# Designing a minibinder for a Catenuloplanes anti-anti-sigma factor

The site on this Catenuloplanes anti-anti-sigma factor posed a mixed chemical problem: a small nonpolar patch lay among arginines, aspartates and polar loops. A binder had to cover that patch while accommodating charges of both signs and replacing the hydrogen bonds that buried polar groups would otherwise make with water.

Target sequence: MEIEIRDRFDQHTIAGVADVLDGAQAIRPHRLVLDLAGCTTIDASAVDLLLATHRRVWHDGGRLILRRPSCRVHRLLALAHIADVIEVELAAEPAVAVSGRAGPDGETQ

Starting minibinder, 93 residues: SLKEKKYAKHLKELEKLIKEVKALIGKNLSLSSYRKEVKKIIKEVEKLNPDIAEDARIYFADEDMNASNFKFNLKAFYQDIKTARDNLIRANQ

In silico complex, binder last:
Amino acid sequence: MEIEIRDRFDQHTIAGVADVLDGAQAIRPHRLVLDLAGCTTIDASAVDLLLATHRRVWHDGGRLILRRPSCRVHRLLALAHIADVIEVELAAEPAVAVSGRAGPDGETQ
Amino acid sequence: SLKEKKYAKHLKELEKLIKEVKALIGKNLSLSSYRKEVKKIIKEVEKLNPDIAEDARIYFADEDMNASNFKFNLKAFYQDIKTARDNLIRANQ
């Protein structure tokens, strides 16, 4: 399952993101992917939600994965020590994947 | 040489800004006072590294930020300036 986070991931957007993550967790996915390519920044509220989501997905036997953080967001994740507990996938893309991307539903091919 | 003088000046300015942000992290100011000090430091950083200044403007764009998130972003700004200093040192070796 893949969820795209666009724009700010912070105290003002946290409730909306949490609702989407609660819905995604309810199906107990083997892999829950947060695509951060469109995410401009995170704050401490976002860090807390990521850690809570990690614990719940882990408890259900799945894994939370963060994908394609910008250099800025990656530094913020490192500041919060997120990579110590949550897998972060940098830009490891197949050659053709970029051309087919559209919207939050993403291609799973 | 002129290259050595530019390096020493740039390093001195970065170290000054690192100390200013570190001192600010240790204070207990109102958010309005913090924003005033941060805005001043961002202007100084922009003279040295425009990309770091832009990242800082993004960190602090939310005018309704709570104190915990402000402190998190202040630490991020501090670390970004330290990284710029470390990169400058590495590039001069």
């Amino acid at each position: 399952m893949e969820i795209e986070i666009r724009d700010r991931f912070d105290q003002h957007t946290i409730a909306g993101v949490a609702d989407v993550l609660d819905g995604a967790q309810a199906i107990r996915p083997h892999r829950l992917v947060l695509d951060l390519a469109g995410c401009t920044t995170i704050d401490a509220s976002a860090v807390d939600l990521l850690l809570a989501t990690h614990r719940r997905v882990w408890h259900d036997g799945g894994r939370l994965i963060l994908r394609r953080p910008s250099c800025r967001v990656h530094r913020l994740l490192a500041l919060a020590h997120i990579a110590d507990v949550i897998e972060v996938e940098l830009a490891a893309e197949p050659a053709v994947a970029v051309s087919g991307r559209a919207g939050p539903d993403g291609e799973t091919q | 040489s002129l290259k050595e003088k530019k390096y020493a000046k740039h390093l001195k300015e970065l170290e000054k800004l690192i100390k200013e942000v570190k001192a600010l992290i240790g204070k207990n100011l109102s958010l309005s006072s913090y924003r005033k000090e941060v805005k001043k430091i961002i202007k100084e950083v922009e003279k040295l590294n425009p990309d770091i200044a832009e990242d800082a403007r993004i960190y602090f764009a939310d005018e309704d930020m709570n104190a915990s998130n402000f402190k998190f972003n202040l630490k991020a700004f501090y670390q970004d300036i330290k990284t710029a200093r470390d990169n400058l040192i590495r590039a001069n070796q």

All structures and outcomes here were computational predictions, not measurements.

## 1. I58Q

In the I58Q variant, the predicted interaction with the target was far weaker than in the starting design, which remained the current lead. I58, on binder helix 3, had rested against target T41 and R72. With glutamine, the binder could not be placed reliably, perhaps because a polar amide fitted poorly against the nonpolar parts of those side chains.

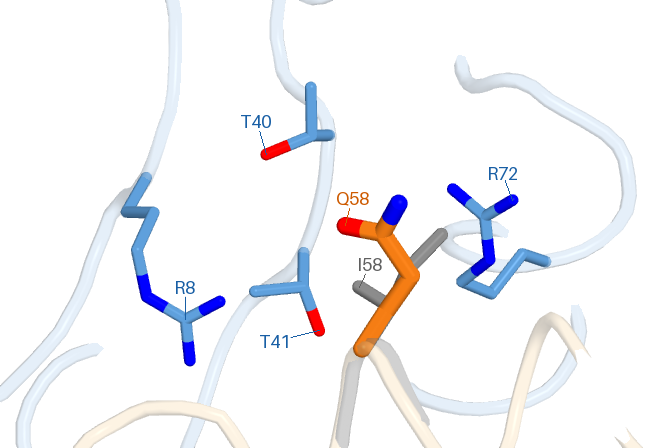
I58Q laid onto the earlier pose, with the old side chain gray, the new one orange, and target R8, T40, T41 and R72 blue. These views use one predicted model apiece and draw its polar contacts as dashes; the description keeps to bonds found in a majority of the models.

## 2. D80Q

The binder with D80Q was predicted to fall far short of the current lead. D80, on binder helix 4, had formed a salt bridge with target R75. Neutral glutamine could not supply that charge, which may explain why no convincing complex emerged.

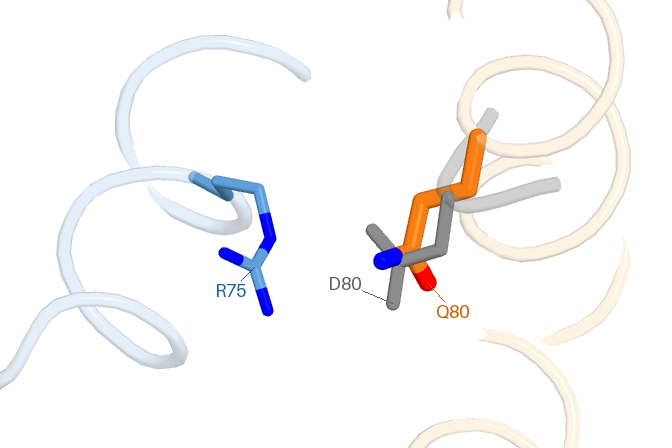
D80Q beside target R75.

## 3. I58F, M65Q and F72Y

With I58F, M65Q and F72Y, modelled engagement with the target faded sharply. Binder F72, on helix 4, had nestled among target D43, A44, V47, L79 and A80, while loop residue M65 had only grazed target Q11. A hydroxyl in that mostly nonpolar patch or a bulky ring at binder position 58 could have hurt, but the variant's placement was too uncertain to tell.

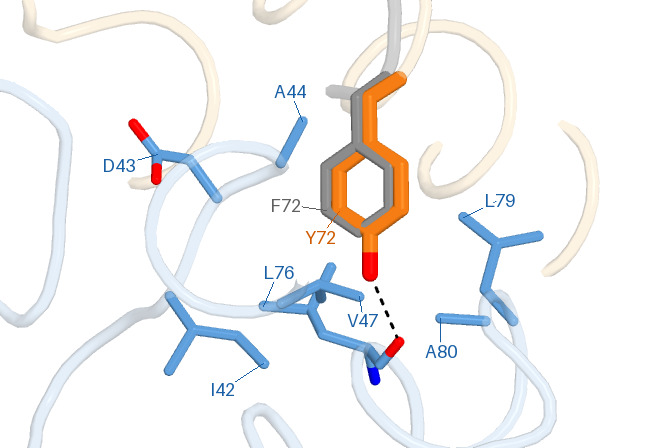
F72Y among target D43, A44, V47, L76, L79 and A80.

## 4. A61G, D64K and S68A

With A61G, D64K and S68A present, the binder's predicted hold stayed about the same, and the swaps were not kept. Faint contacts from binder A61 to target R8 and from binder S68 to target A44 disappeared. Binder loop position 64 retained its hydrogen bond to target Q11 despite the charge reversal, probably because the bond used the backbone.

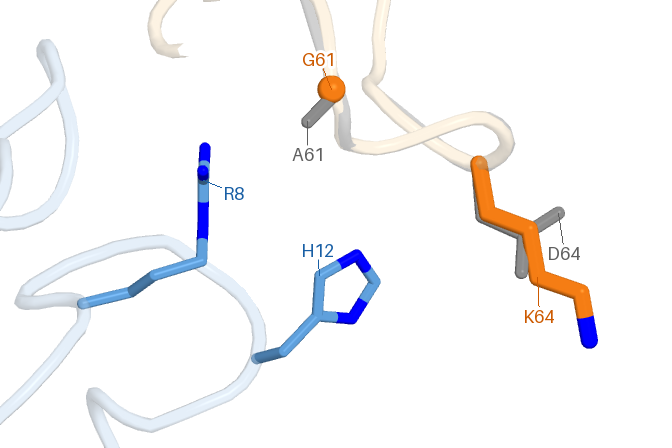
D64K and A61G with target R8 and H12.

## 5. S68I, N69R and D80E

In the variant with S68I, N69R and D80E, the computed interaction was greatly weakened, leaving no dependable binding geometry. N69, on binder helix 4, had hydrogen-bonded to target Q11, D43 and S45 and to the backbone of A44 and S45. Arginine was plausibly too long for that network, although the other swaps may also have contributed.

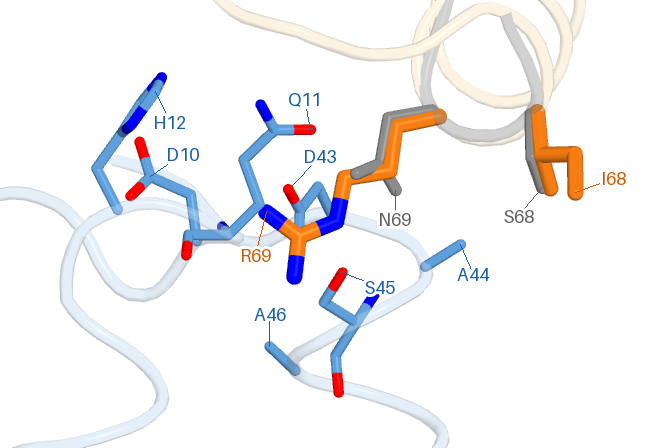
N69R and S68I laid onto the earlier pose, near target Q11, D43, A44 and S45.

## 6. D62L

The binder with D62L badly underperformed the current lead in prediction. Binder loop residue D62 had touched and hydrogen-bonded to target H12 while lying near the like charge of target D10. Leucine removed that charge, yet gave no credible complex, suggesting that a bulkier, nonpolar side chain fitted poorly in these polar surroundings.

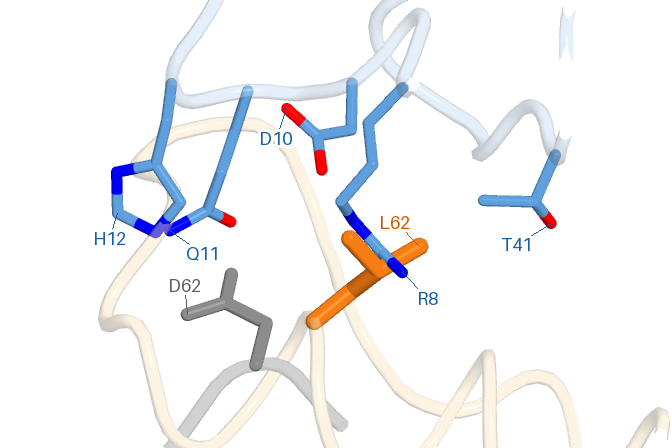
D62L laid onto the earlier pose, near target D10, Q11 and H12.

## 7. I58L

The I58L variant's predicted engagement fell steeply. The binder's contacts with target T41 and R72 gave way to an uncertain placement. Leucine matches isoleucine in size and greasiness but branches differently, so shape appeared to matter at this position.

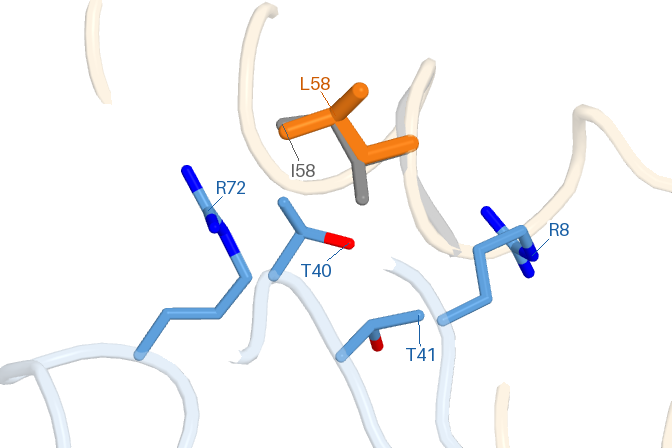
I58L laid onto the earlier pose, beside target T41 and R72.

## 8. N49D

With N49D present, the modelled hold was essentially unchanged, and the current lead stayed. This binder loop position made no lasting target contact with either side chain, so the added charge presumably had little to act on.

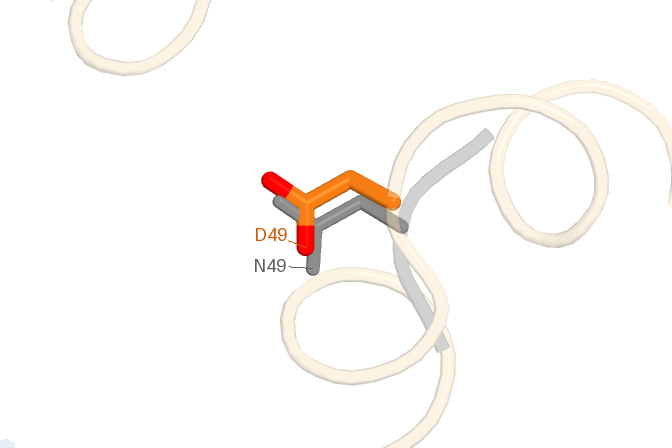
N49D, with no target residue close enough to draw.

## 9. D62E, N66T and F72K

In the variant with D62E, N66T and F72K, the predicted interaction was much weaker, and no trustworthy arrangement emerged. Lysine put a charge where binder F72 had covered the target's nonpolar patch, a likely penalty. The loop swaps could also have disturbed the hydrogen bonds from binder D62 and N66 to target H12 and Q11, respectively.

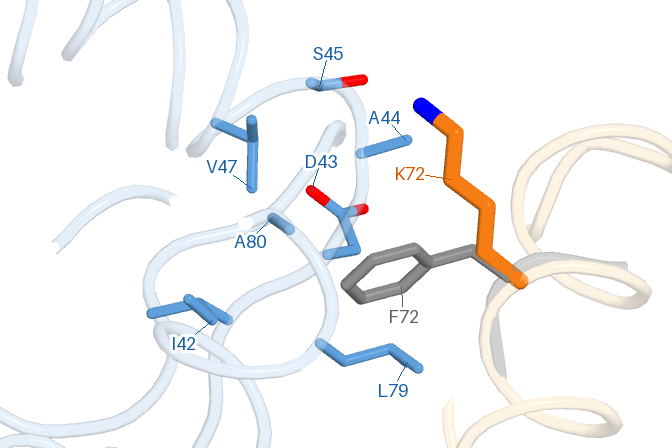
F72K laid onto the earlier pose, among target A44, V47, L79 and A80.

## 10. D55T, N69Q and F72Y

The binder with D55T, N69Q and F72Y was computed to trail the current lead by a wide margin. D55, on binder helix 3, had formed salt bridges with target R72 and R75, which threonine could not replace. The design also lengthened the binder's amide at 69 and added a hydroxyl at 72. Its placement was unresolved, and no one swap could be blamed.

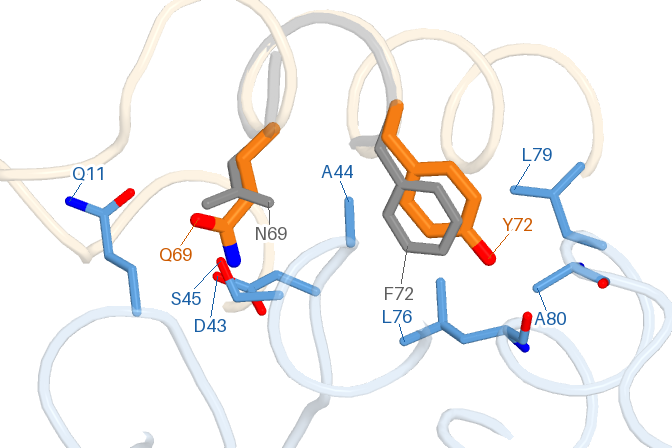
F72Y and N69Q laid onto the earlier pose, near target Q11, D43, S45 and L79.

## 11. S68K

The S68K variant's predicted engagement intensified, and it became the current lead. S68, on binder helix 4, had only brushed target A44. Lysine lay against that alanine and formed a salt bridge with target D48, so both its reach and its positive charge probably helped.

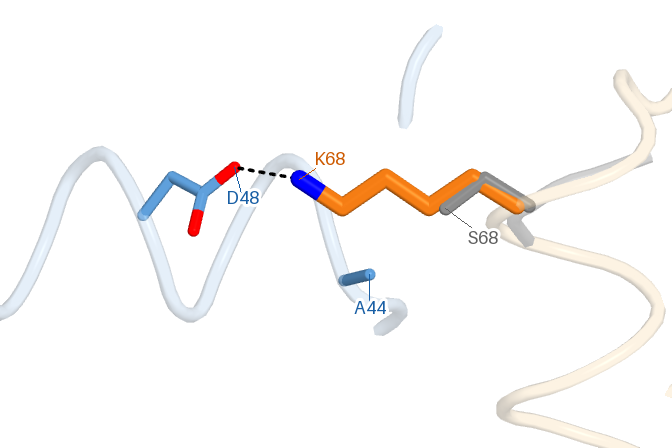
S68K with target A44 and D48.

## 12. I58M, D62E and D80H

With I58M, D62E and D80H added to the new lead, the expected hold loosened greatly, and the bound geometry became unclear. Binder I58 had met target T41 and R72 and made a backbone hydrogen bond to target R8. Reshaping it, lengthening binder D62 beside target H12, or removing the acid paired with target R75 could each have been costly.

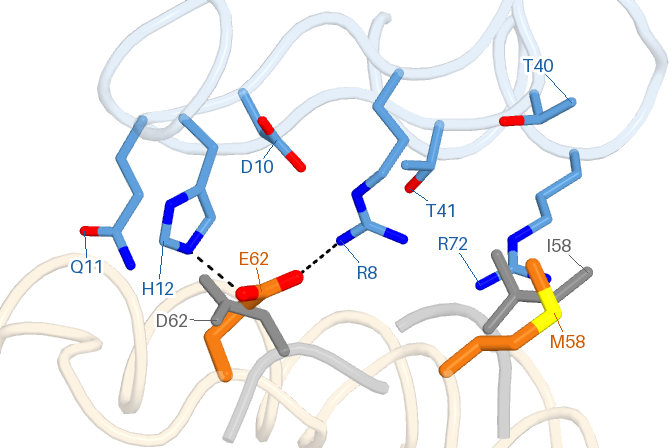
D62E and I58M with target R8, D10, H12, T41 and R72.

## 13. D55A, N66S and K68L

In the variant with D55A, N66S and K68L, the modelled interaction was severely weakened. The swaps removed the binder's charged partners for target R72, R75 and D48 and shortened a side chain bonded to target Q11. Those combined losses plausibly explained the lack of a well-defined complex.

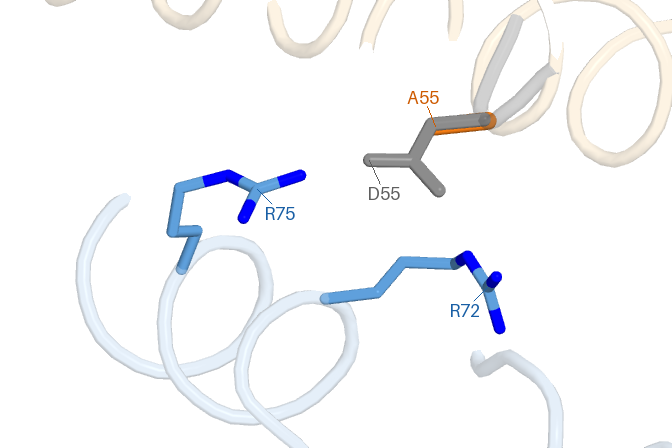
D55A laid onto the earlier pose, beside target R72 and R75.

## 14. Y59R, D64S and K75I

The binder with Y59R, D64S and K75I was predicted to bind far less well than the current lead. Y59, on binder helix 3, had leaned on target R72 and L76. Arginine instead hydrogen-bonded to target T41 and the I42 backbone, touched target D43, and brought a like charge near target R72. Binder S64 lost the bond to target Q11, while I75, on helix 4, made fuller contact with target L79.

The whole binder shifted. Its D55 traded target R75 for R8, its I58 left target R72 for D10 and H12, and its D62 lost the hydrogen bond to target H12. The new contacts apparently did not make up for the old ones.

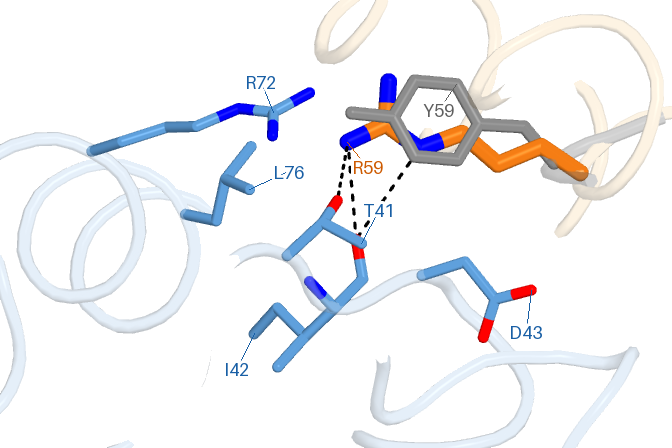
Y59R with the old binder laid onto the new pose, near target T41, I42, D43, R72 and L76.

## 15. Y7F

The Y7F variant's computed engagement remained about level, and the swap was not carried forward. Neither ring on binder helix 1 made persistent contact with the target, so the hydroxyl seemed dispensable.

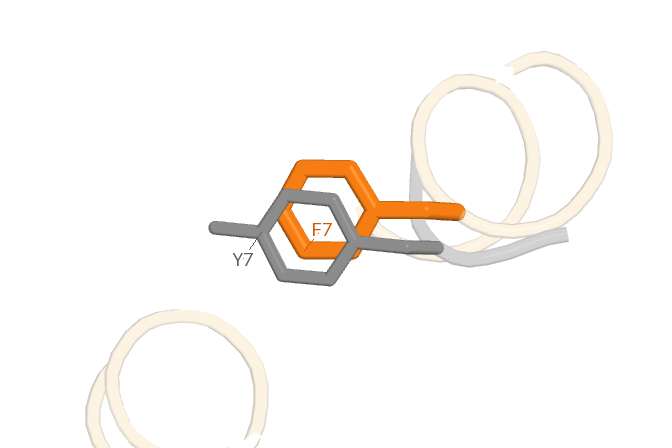
Y7F, with no target residue near enough to show.

## 16. R57Y, D62G and R85Y

With R57Y, D62G and R85Y present, the predicted hold tightened greatly, and this design became the current lead. Binder positions 57 (helix 3) and 85 (helix 4) had no stable target contact before or after, and G62 gave up the contacts with target H12.

The contacts at these positions therefore did not explain the gain. Glycine may have relieved crowding or let the loop bend more favorably, but no variant separated its effect from that of the tyrosines.

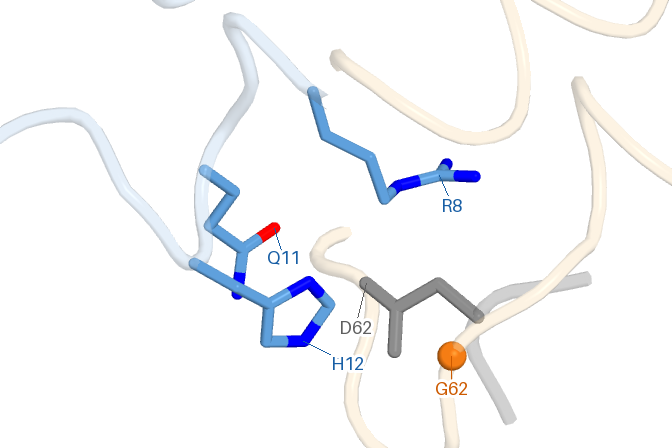
D62G with target R8, Q11 and H12.

## 17. H10F, N49D and N73L

In the variant with H10F, N49D and N73L, the predicted interaction was roughly preserved, and the current lead stood. Binder positions 10 (helix 1) and 49 stayed out of the interface. On helix 4, N73 had skimmed target I42 and D43, whereas leucine settled against D43. Binder F72 meanwhile exchanged target V47 for A80, apparently to little net effect.

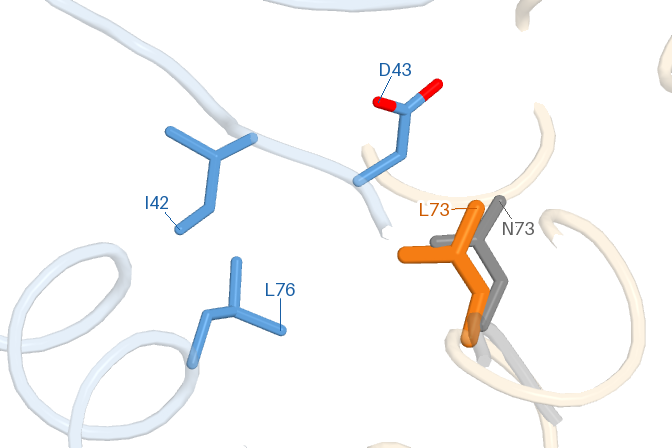
N73L with target I42, D43 and L76.

## 18. Y59F, A61Q and D64T

The binder with Y59F, A61Q and D64T fell far behind the current lead in predicted binding and could not be positioned with confidence. Binder Y59, beside target R72 and L76, lost its hydroxyl, and A61 grew larger near target R8. Branched threonine may also have distorted the loop where binder D64 had made backbone hydrogen bonds to target Q11 and H12. The cause was not isolated.

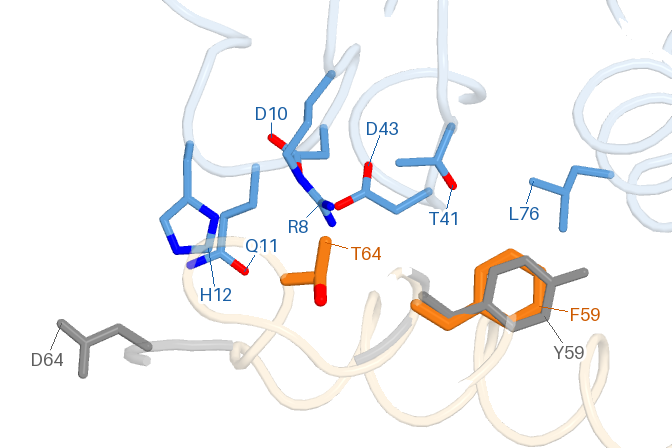
Y59F and D64T laid onto the earlier pose, near target Q11, H12, T41 and L76.

## The final design

Design 16 was the best overall, with far better predicted binding than the start. It carried R57Y, D62G, S68K and R85Y.

Final sequence: SLKEKKYAKHLKELEKLIKEVKALIGKNLSLSSYRKEVKKIIKEVEKLNPDIAEDAYIYFAGEDMNAKNFKFNLKAFYQDIKTAYDNLIRANQ

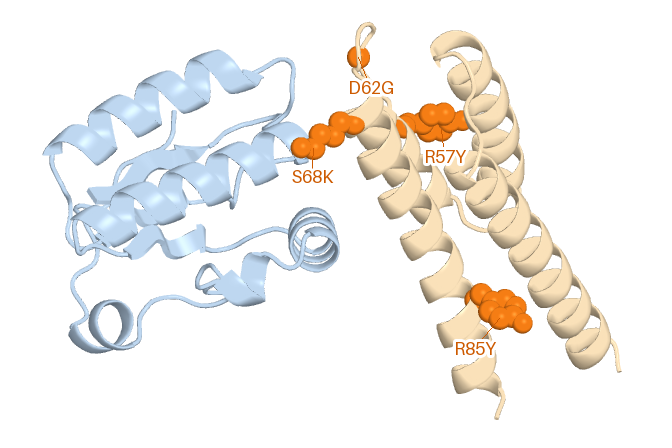
The final complex, with the target pale blue, the binder pale orange, and side chains that differ from the start as orange spheres.

## What this target wanted from a binder

The predictions favored complementary charges around a nonpolar center. Binder D55 and D80 paired with the target's R72 and R75 region, and binder K68 reached target D48. Binder F72 covered target A44, V47, L76 and L79, helped by binder Y59 and K75, while binder I58 fitted against target T41 and R72.

On the polar side, the models favored a compact amide at binder position 69 for target Q11, D43 and S45, along with backbone hydrogen bonds from binder positions 64 and 66 to target Q11. Glycine at binder position 62 was favored in combination with tyrosines at 57 and 85.

The clearest swaps to avoid were those predicted to fail alone: I58Q, I58L, D62L and D80Q. Replacements of binder D55, Y59, N66, N69 and F72 also fared poorly, but only ever appeared alongside other swaps, so the case for keeping each was less direct.